The surface this antibody Fv covers is a set of acidic strands and the loops beside them, with a few hydrophobic and aromatic side chains among the charges. It belongs to a cyclic nucleotide-binding domain-containing protein from Cyanobacteriota.

Target: MLTTVERLLFVRRVPIFKELRDDFIVRLASVMDELEFPTNYTIFQAGDEGRSLYIVVSGKVKVHIGNQQLAVFPKGESFGEMSVFDAQPRSASATTLEACECLELTQEQLYEAIDETPEIAVNIIGILSRRIRELNEKINAIAAKN

Starting Fv: VH: QVQLQQSGAELVRPGTSVKISCKASGYSLTKRVVGWVKQRPGHGLEWIGDIFSHNGKINYNEKFKGKATLTADTSSSTAYMQLSSLTSEDSAVYFCATLYYKREYWGQGTTLTVSS VL: DIQMTQSSSSFSVSLGDRTTITCKASEDIDQYLAWFQQKPGNAPRLLISGANKKQTGVPSRFSGSGSGKDYTLSITSLQTEDVATYYCQQYYENTRTFGGGTKLEIK

Predicted starting complex, target first:
Amino acid sequence: MLTTVERLLFVRRVPIFKELRDDFIVRLASVMDELEFPTNYTIFQAGDEGRSLYIVVSGKVKVHIGNQQLAVFPKGESFGEMSVFDAQPRSASATTLEACECLELTQEQLYEAIDETPEIAVNIIGILSRRIRELNEKINAIAAKN
Amino acid sequence: QVQLQQSGAELVRPGTSVKISCKASGYSLTKRVVGWVKQRPGHGLEWIGDIFSHNGKINYNEKFKGKATLTADTSSSTAYMQLSSLTSEDSAVYFCATLYYKREYWGQGTTLTVSS
Amino acid sequence: DIQMTQSSSSFSVSLGDRTTITCKASEDIDQYLAWFQQKPGNAPRLLISGANKKQTGVPSRFSGSGSGKDYTLSITSLQTEDVATYYCQQYYENTRTFGGGTKLEIK
């Protein structure tokens, strides 16, 4: 678990919050819930309803469909944002690979942050674009092996 | 001071139900996952499921859906597992476990004996 | 479900010796493997996750290795307190199956 100061410093460095004003970072750091998960815990499954995204404070989380791993997210990365934006059930499952600490950012908190600082939405779009490129590379690698 | 205390041993008849408790002392279950494990002699360990009271999320091993029902009461810091339609194959030791500040805590185990 | 096989159900080993416990998965589990220790009358204890990541408080004489379907737990200098049953567990799938266990005894 982070101290108040440690949480503030961590949140300031999260890529989706790049360019967010310091006074708003302080507010987000104060309201986000800090959650602790054991190894091999499924935070959500594909098909679940979900209105939060999560930011990894420590540990690693895989995102997967059944047995197919799609990505692994270490400290500083976020996951679960698609359901927050498109209002669809979770597209994949999220399961811890080791003991994890996460910050939970609710849909309401995220949209308030975007209203205050629209650049957050641009940052998220950038992260999602990079993830799509990484998935394309994995698909090409699988095709080459076959 | 963190401790998980499970309810005592149970001797029950087939076809009945039982509810095993797992009480946390020294902390709140509100932001903690509680997991449940079955141990039967000669069959090793089986993961039953886990519950996260923060948002009500429960994960079950498919084998235990319909057999086990997990609940939690945050006001008393107690997690529960109800086992239904008991048979002799449900006779086992059941453990609860949680993670608190990167340390794993286990209950002492609850022995269930299902006997006619 | 992915089956986890521990080929030996028990070993007798001398104090101070090196021993290894093996675990084979029916499918590639990409190092999503845990090792648990259980002493008689006690709850299980997580020793290693991710095939080779020792948990806090686990003595340095324990180590894990392996990839694909084949994994090992090594104890390099057996102590009396290491008498226990050791279980592997895959967590590649949500089923999270355990091996049958390997009981370690002192000669």

All structures here, and all verdicts on whether a substitution helps, hurts or leaves binding alone, are computed rather than measured. H: and L: mark the heavy and light chains, numbered sequentially, and target residues have no prefix. The baseline is the best design so far.

The first candidate, H:K31→R + L:Y92→D, ranks worse than the starting Fv. Arginine keeps the D33 salt bridge and L35 packing and adds a backbone hydrogen bond to E36. Aspartate, however, loses the backbone bond to K62, and H:L99 leaves P38. These losses may outweigh the gain.

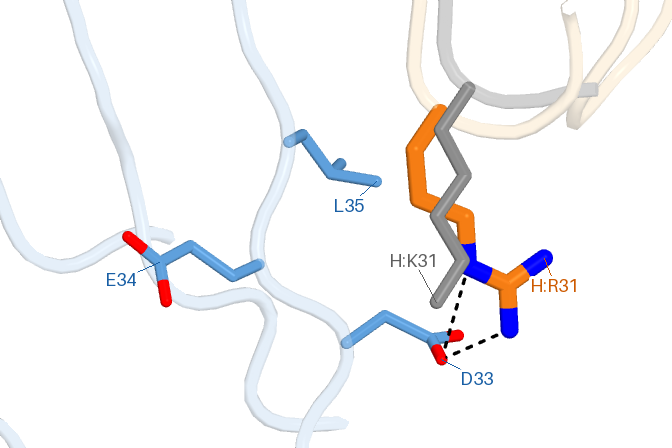
H:K31→R beside D33, E34 and L35, with the old side chain gray, the new one orange and target residues blue. These views use one predicted model apiece and draw its polar contacts as dashes; the text follows the consensus of the predictions, so the two can differ.

For H:V33→L + H:K102→L, the predicted effect is strongly negative. H:L33 still rests on P38 and Y41, while H:L102 trades a backbone bond with E36 for contact with A99. The Fv shifts and H:K31 loses D33 and L35, possibly because the larger H:L33 needs more room.

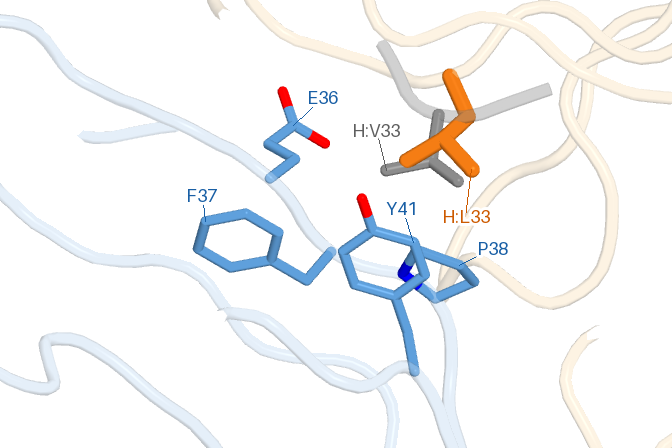
H:V33→L with E36, F37, P38 and Y41.

H:L99→K + L:Y92→W ranks far worse. No reliable binding arrangement emerges, so there are no new contacts to read. The original leucine lies against E36 and P38, where burying a charge could be costly, but the tryptophan may also be responsible.

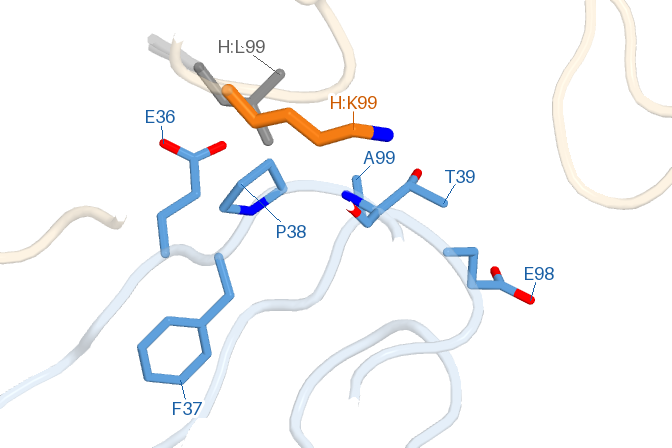
H:L99→K overlaid on the baseline pose, with E36 to T39, E98 and A99.

H:K57→D + L:E93→A is expected to reduce affinity. The CDR-H2 lysine's salt bridge to D48 disappears, leaving an aspartate that only grazes Y41 and I43. In CDR-L3, alanine gives up most of the contact with N67. Either loss could matter.

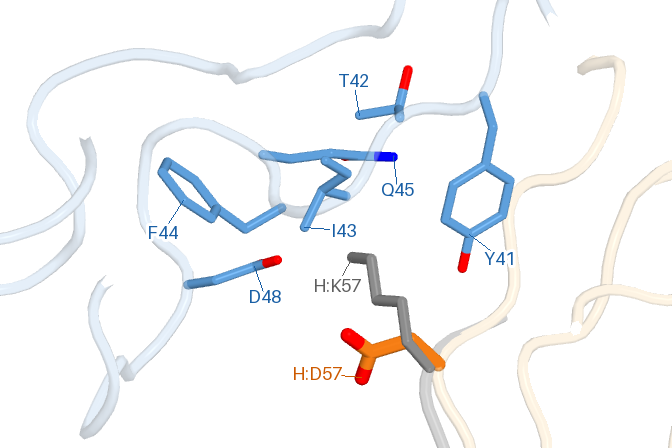
H:K57→D near Y41 to Q45 and D48.

With H:D50→L + H:N55→K, the candidate ranks much worse. Leucine lies against Y41 as aspartate did. Lysine replaces a faint contact with Y54 by a hydrogen bond to S52 and a salt bridge to E104. Meanwhile H:H54 loses D33 and H:N59 loses Q45, though these contacts hardly explain so large a drop.

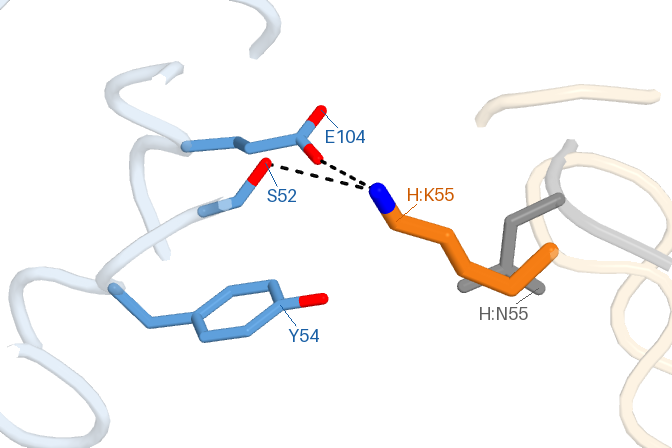
H:N55→K with S52, Y54 and E104.

H:Y101→R + L:Y32→D ranks better and becomes the baseline. Arginine preserves the tyrosine's M1 packing and backbone bond to E36, while aspartate lets go of Q69 and L97. Elsewhere, H:K102 gains a hydrogen bond to S58 and the backbones of L:Y91 and L:E93 bond to N40, although H:N59 loses its bonds to T42 and Q45. Positive charge in CDR-H3 plausibly suits this acidic surface, but neither substitution is tested alone.

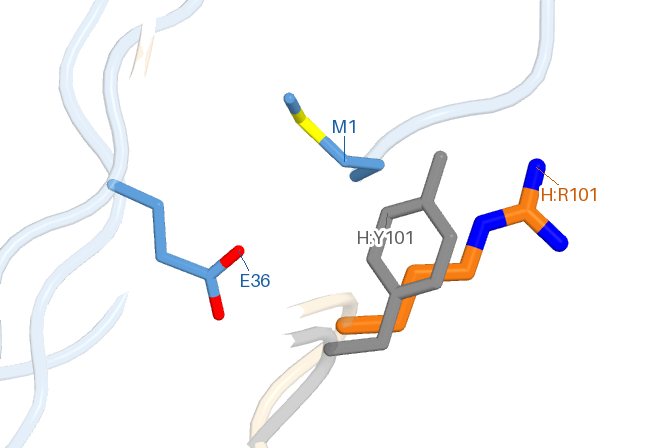
H:Y101→R beside M1 and E36.

A large loss of affinity is predicted for H:Y100→N + L:Y91→N. H:N100 hydrogen-bonds to E36, which the tyrosine hardly reached, but H:L99 and H:R101 lose their own contacts with that glutamate. L:N91 keeps the backbone bond to N40 without packing against it. The new E36 bond may come at the expense of a better CDR-H3 arrangement.

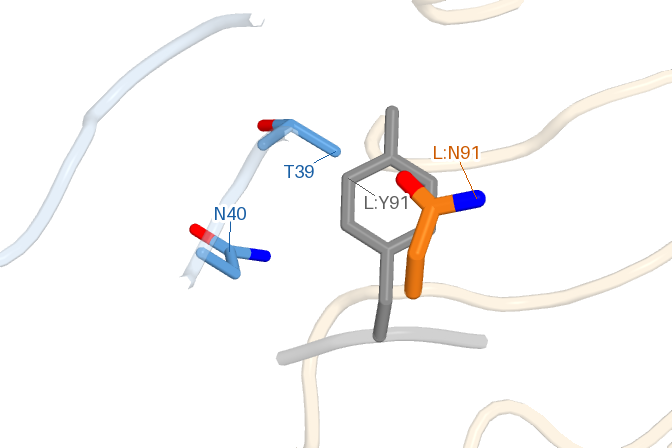
L:Y91→N with T39 and N40.

The predicted effect of H:K31→N + L:Y91→I is positive, and both are carried forward. Asparagine exchanges the D33 salt bridge for a hydrogen bond to the E34 backbone, retaining the L35 and E36 contacts. Isoleucine keeps T39 but releases N40. The contacts don't clearly explain the gain, though they suggest that this salt bridge is dispensable.

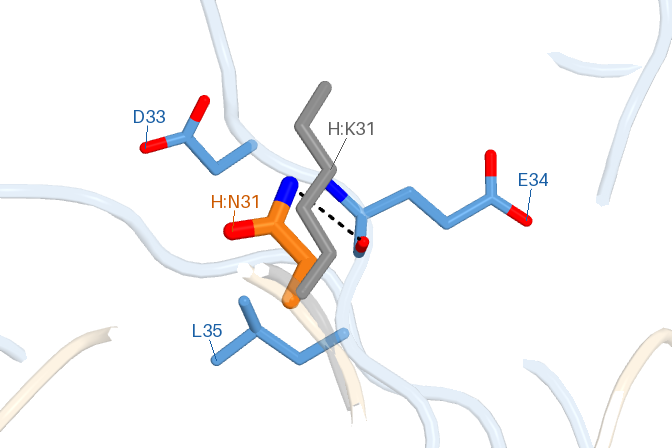
H:K31→N next to D33, E34 and L35.

H:N31→G + H:L99→P ranks below this new baseline. Glycine retains the backbone bond to E36 but has no side chain to offer E34 or L35. Proline touches E36 and misses P38. Both substitutions thin the packing, a likely cause of the decline.

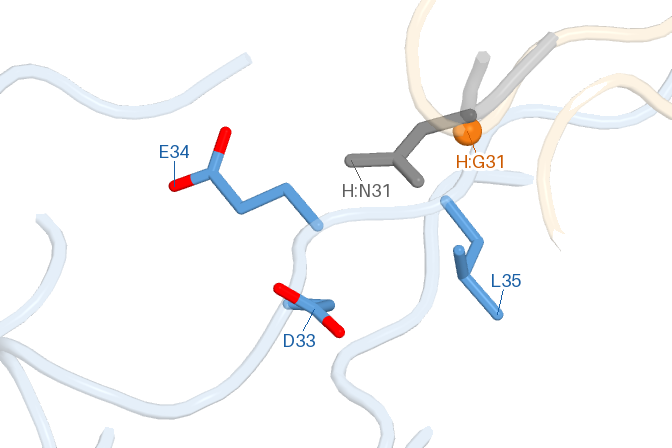
H:N31→G with D33, E34 and L35.

H:V33→F + L:Y92→H is expected to reduce affinity sharply. Valine contacts both P38 and Y41, whereas phenylalanine manages only P38. Histidine, like the tyrosine before it, merely brushes N40. A poor fit of the ring at H:33 is therefore the likelier explanation.

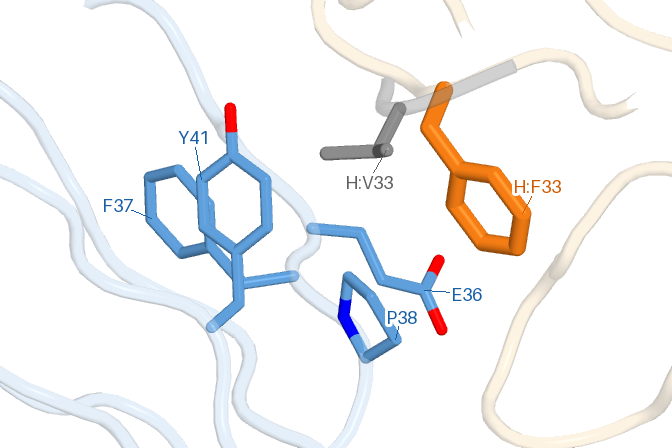
H:V33→F beside E36, F37, P38 and Y41.

H:V33→W + H:L99→N ranks far worse. Tryptophan reaches both P38 and Y41, but asparagine loses the leucine's packing against E36, and H:R101 comes away from M1. All three larger residues tried at H:33 accompany large drops, which suggests a size limit, although each comes with a second substitution.

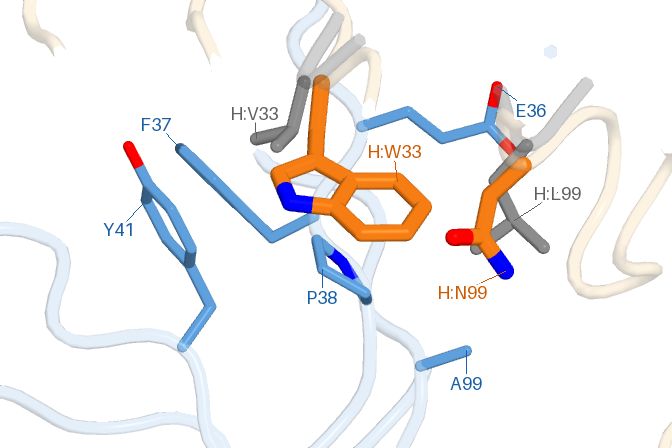
H:V33→W + H:L99→N among E36, F37, P38, Y41 and A99.

L:I91→Q + L:N94→E is expected to enhance affinity, and the pair joins the baseline. Glutamine stays on T39 and restores the backbone bond to N40. Where L:N94 scarcely met N40, the longer glutamate lies along Y41 and T42 and hydrogen-bonds to the T42 backbone. CDR-H3 also gains contacts with M1 and L2. Fuller coverage of the T39 to T42 loop probably outweighs the bonds lost from H:N31 to E34 and from L:R96 to N40.

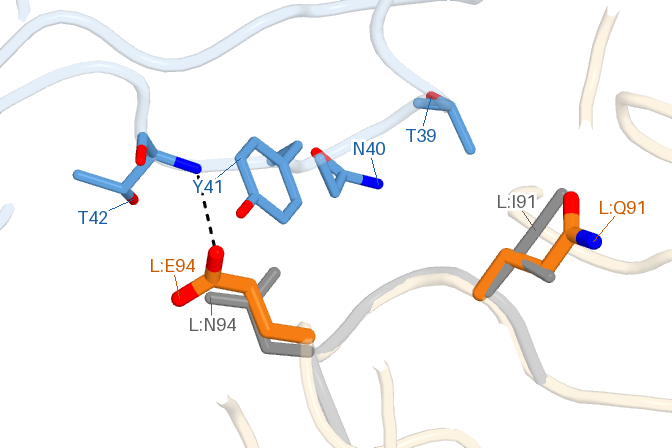
L:I91→Q + L:N94→E along T39, N40, Y41 and T42.

For H:N59→L + L:R96→S, the predicted effect is negative. Neither new residue holds a steady contact with the target. The asparagine was already marginal, but the arginine bonded to the T39 backbone, which serine is presumably too short to reach. H:R101 also loses its L2 contact and a salt bridge to E101.

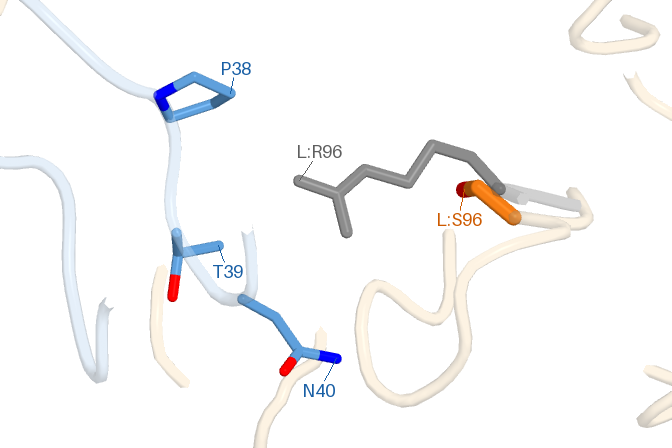
L:R96→S near P38, T39 and N40.

H:N31→H + L:D32→E ranks about level with the baseline and is not kept. Histidine reproduces the asparagine's contacts with D33, L35 and E36. Glutamate keeps the hydrogen bond that L:D32 now makes to N40, adding packing there and a bond to T39, with no evident net benefit.

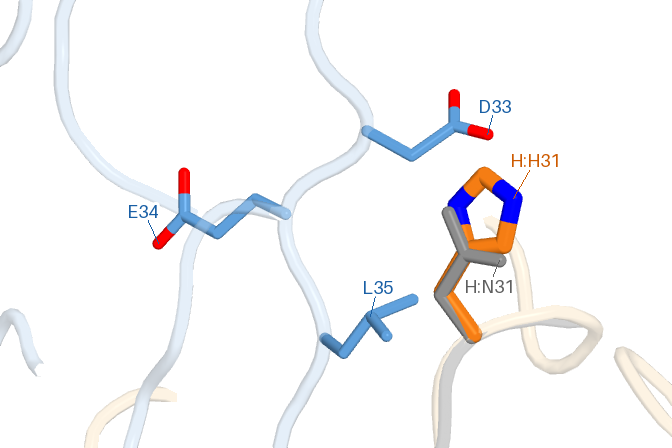
H:N31→H beside D33, E34 and L35.

The best design overall carries H:K31→N + H:Y101→R + L:Y32→D + L:Y91→Q + L:N94→E. It ranks far better than the start, and its interface is modelled with confidence.

Final Fv: VH: QVQLQQSGAELVRPGTSVKISCKASGYSLTNRVVGWVKQRPGHGLEWIGDIFSHNGKINYNEKFKGKATLTADTSSSTAYMQLSSLTSEDSAVYFCATLYRKREYWGQGTTLTVSS VL: DIQMTQSSSSFSVSLGDRTTITCKASEDIDQDLAWFQQKPGNAPRLLISGANKKQTGVPSRFSGSGSGKDYTLSITSLQTEDVATYYCQQQYEETRTFGGGTKLEIK

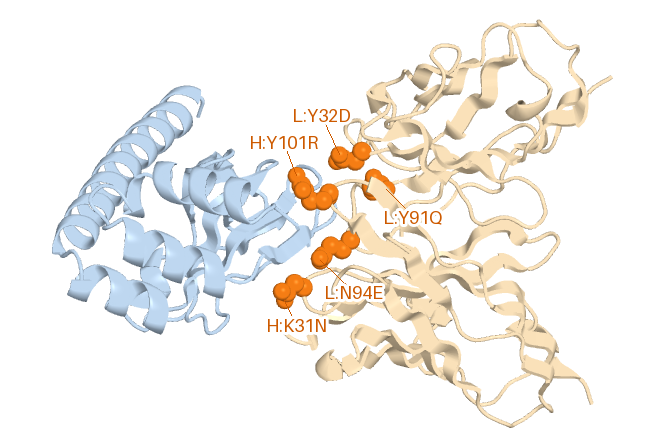
The final complex, with the target pale blue, the Fv pale orange and side chains that differ from the start as orange spheres.

The predictions favor a binder that follows the target from D33 to T42. At the center, they prefer compact H:V33 against P38 and Y41, and hydrophobic H:L99 against E36 and P38. H:F52 covers L35 and F37, while E36 is held by a salt bridge from H:R32 and backbone bonds from H:N31, H:R101 and H:K102. At H:31, asparagine or histidine appears sufficient.

On the flanks, they favor long basic residues in CDR-H3, with H:R101 pairing with E6 and E101, and H:K102 with E98. The T39 to T42 loop suits polar residues with reach, as in L:Q91, L:E94 and L:R96. Since substitutions come in pairs, the warnings are tentative: avoid enlarging H:V33, replacing H:L99, shortening L:R96, or adding polar contacts that displace the existing hold on E36.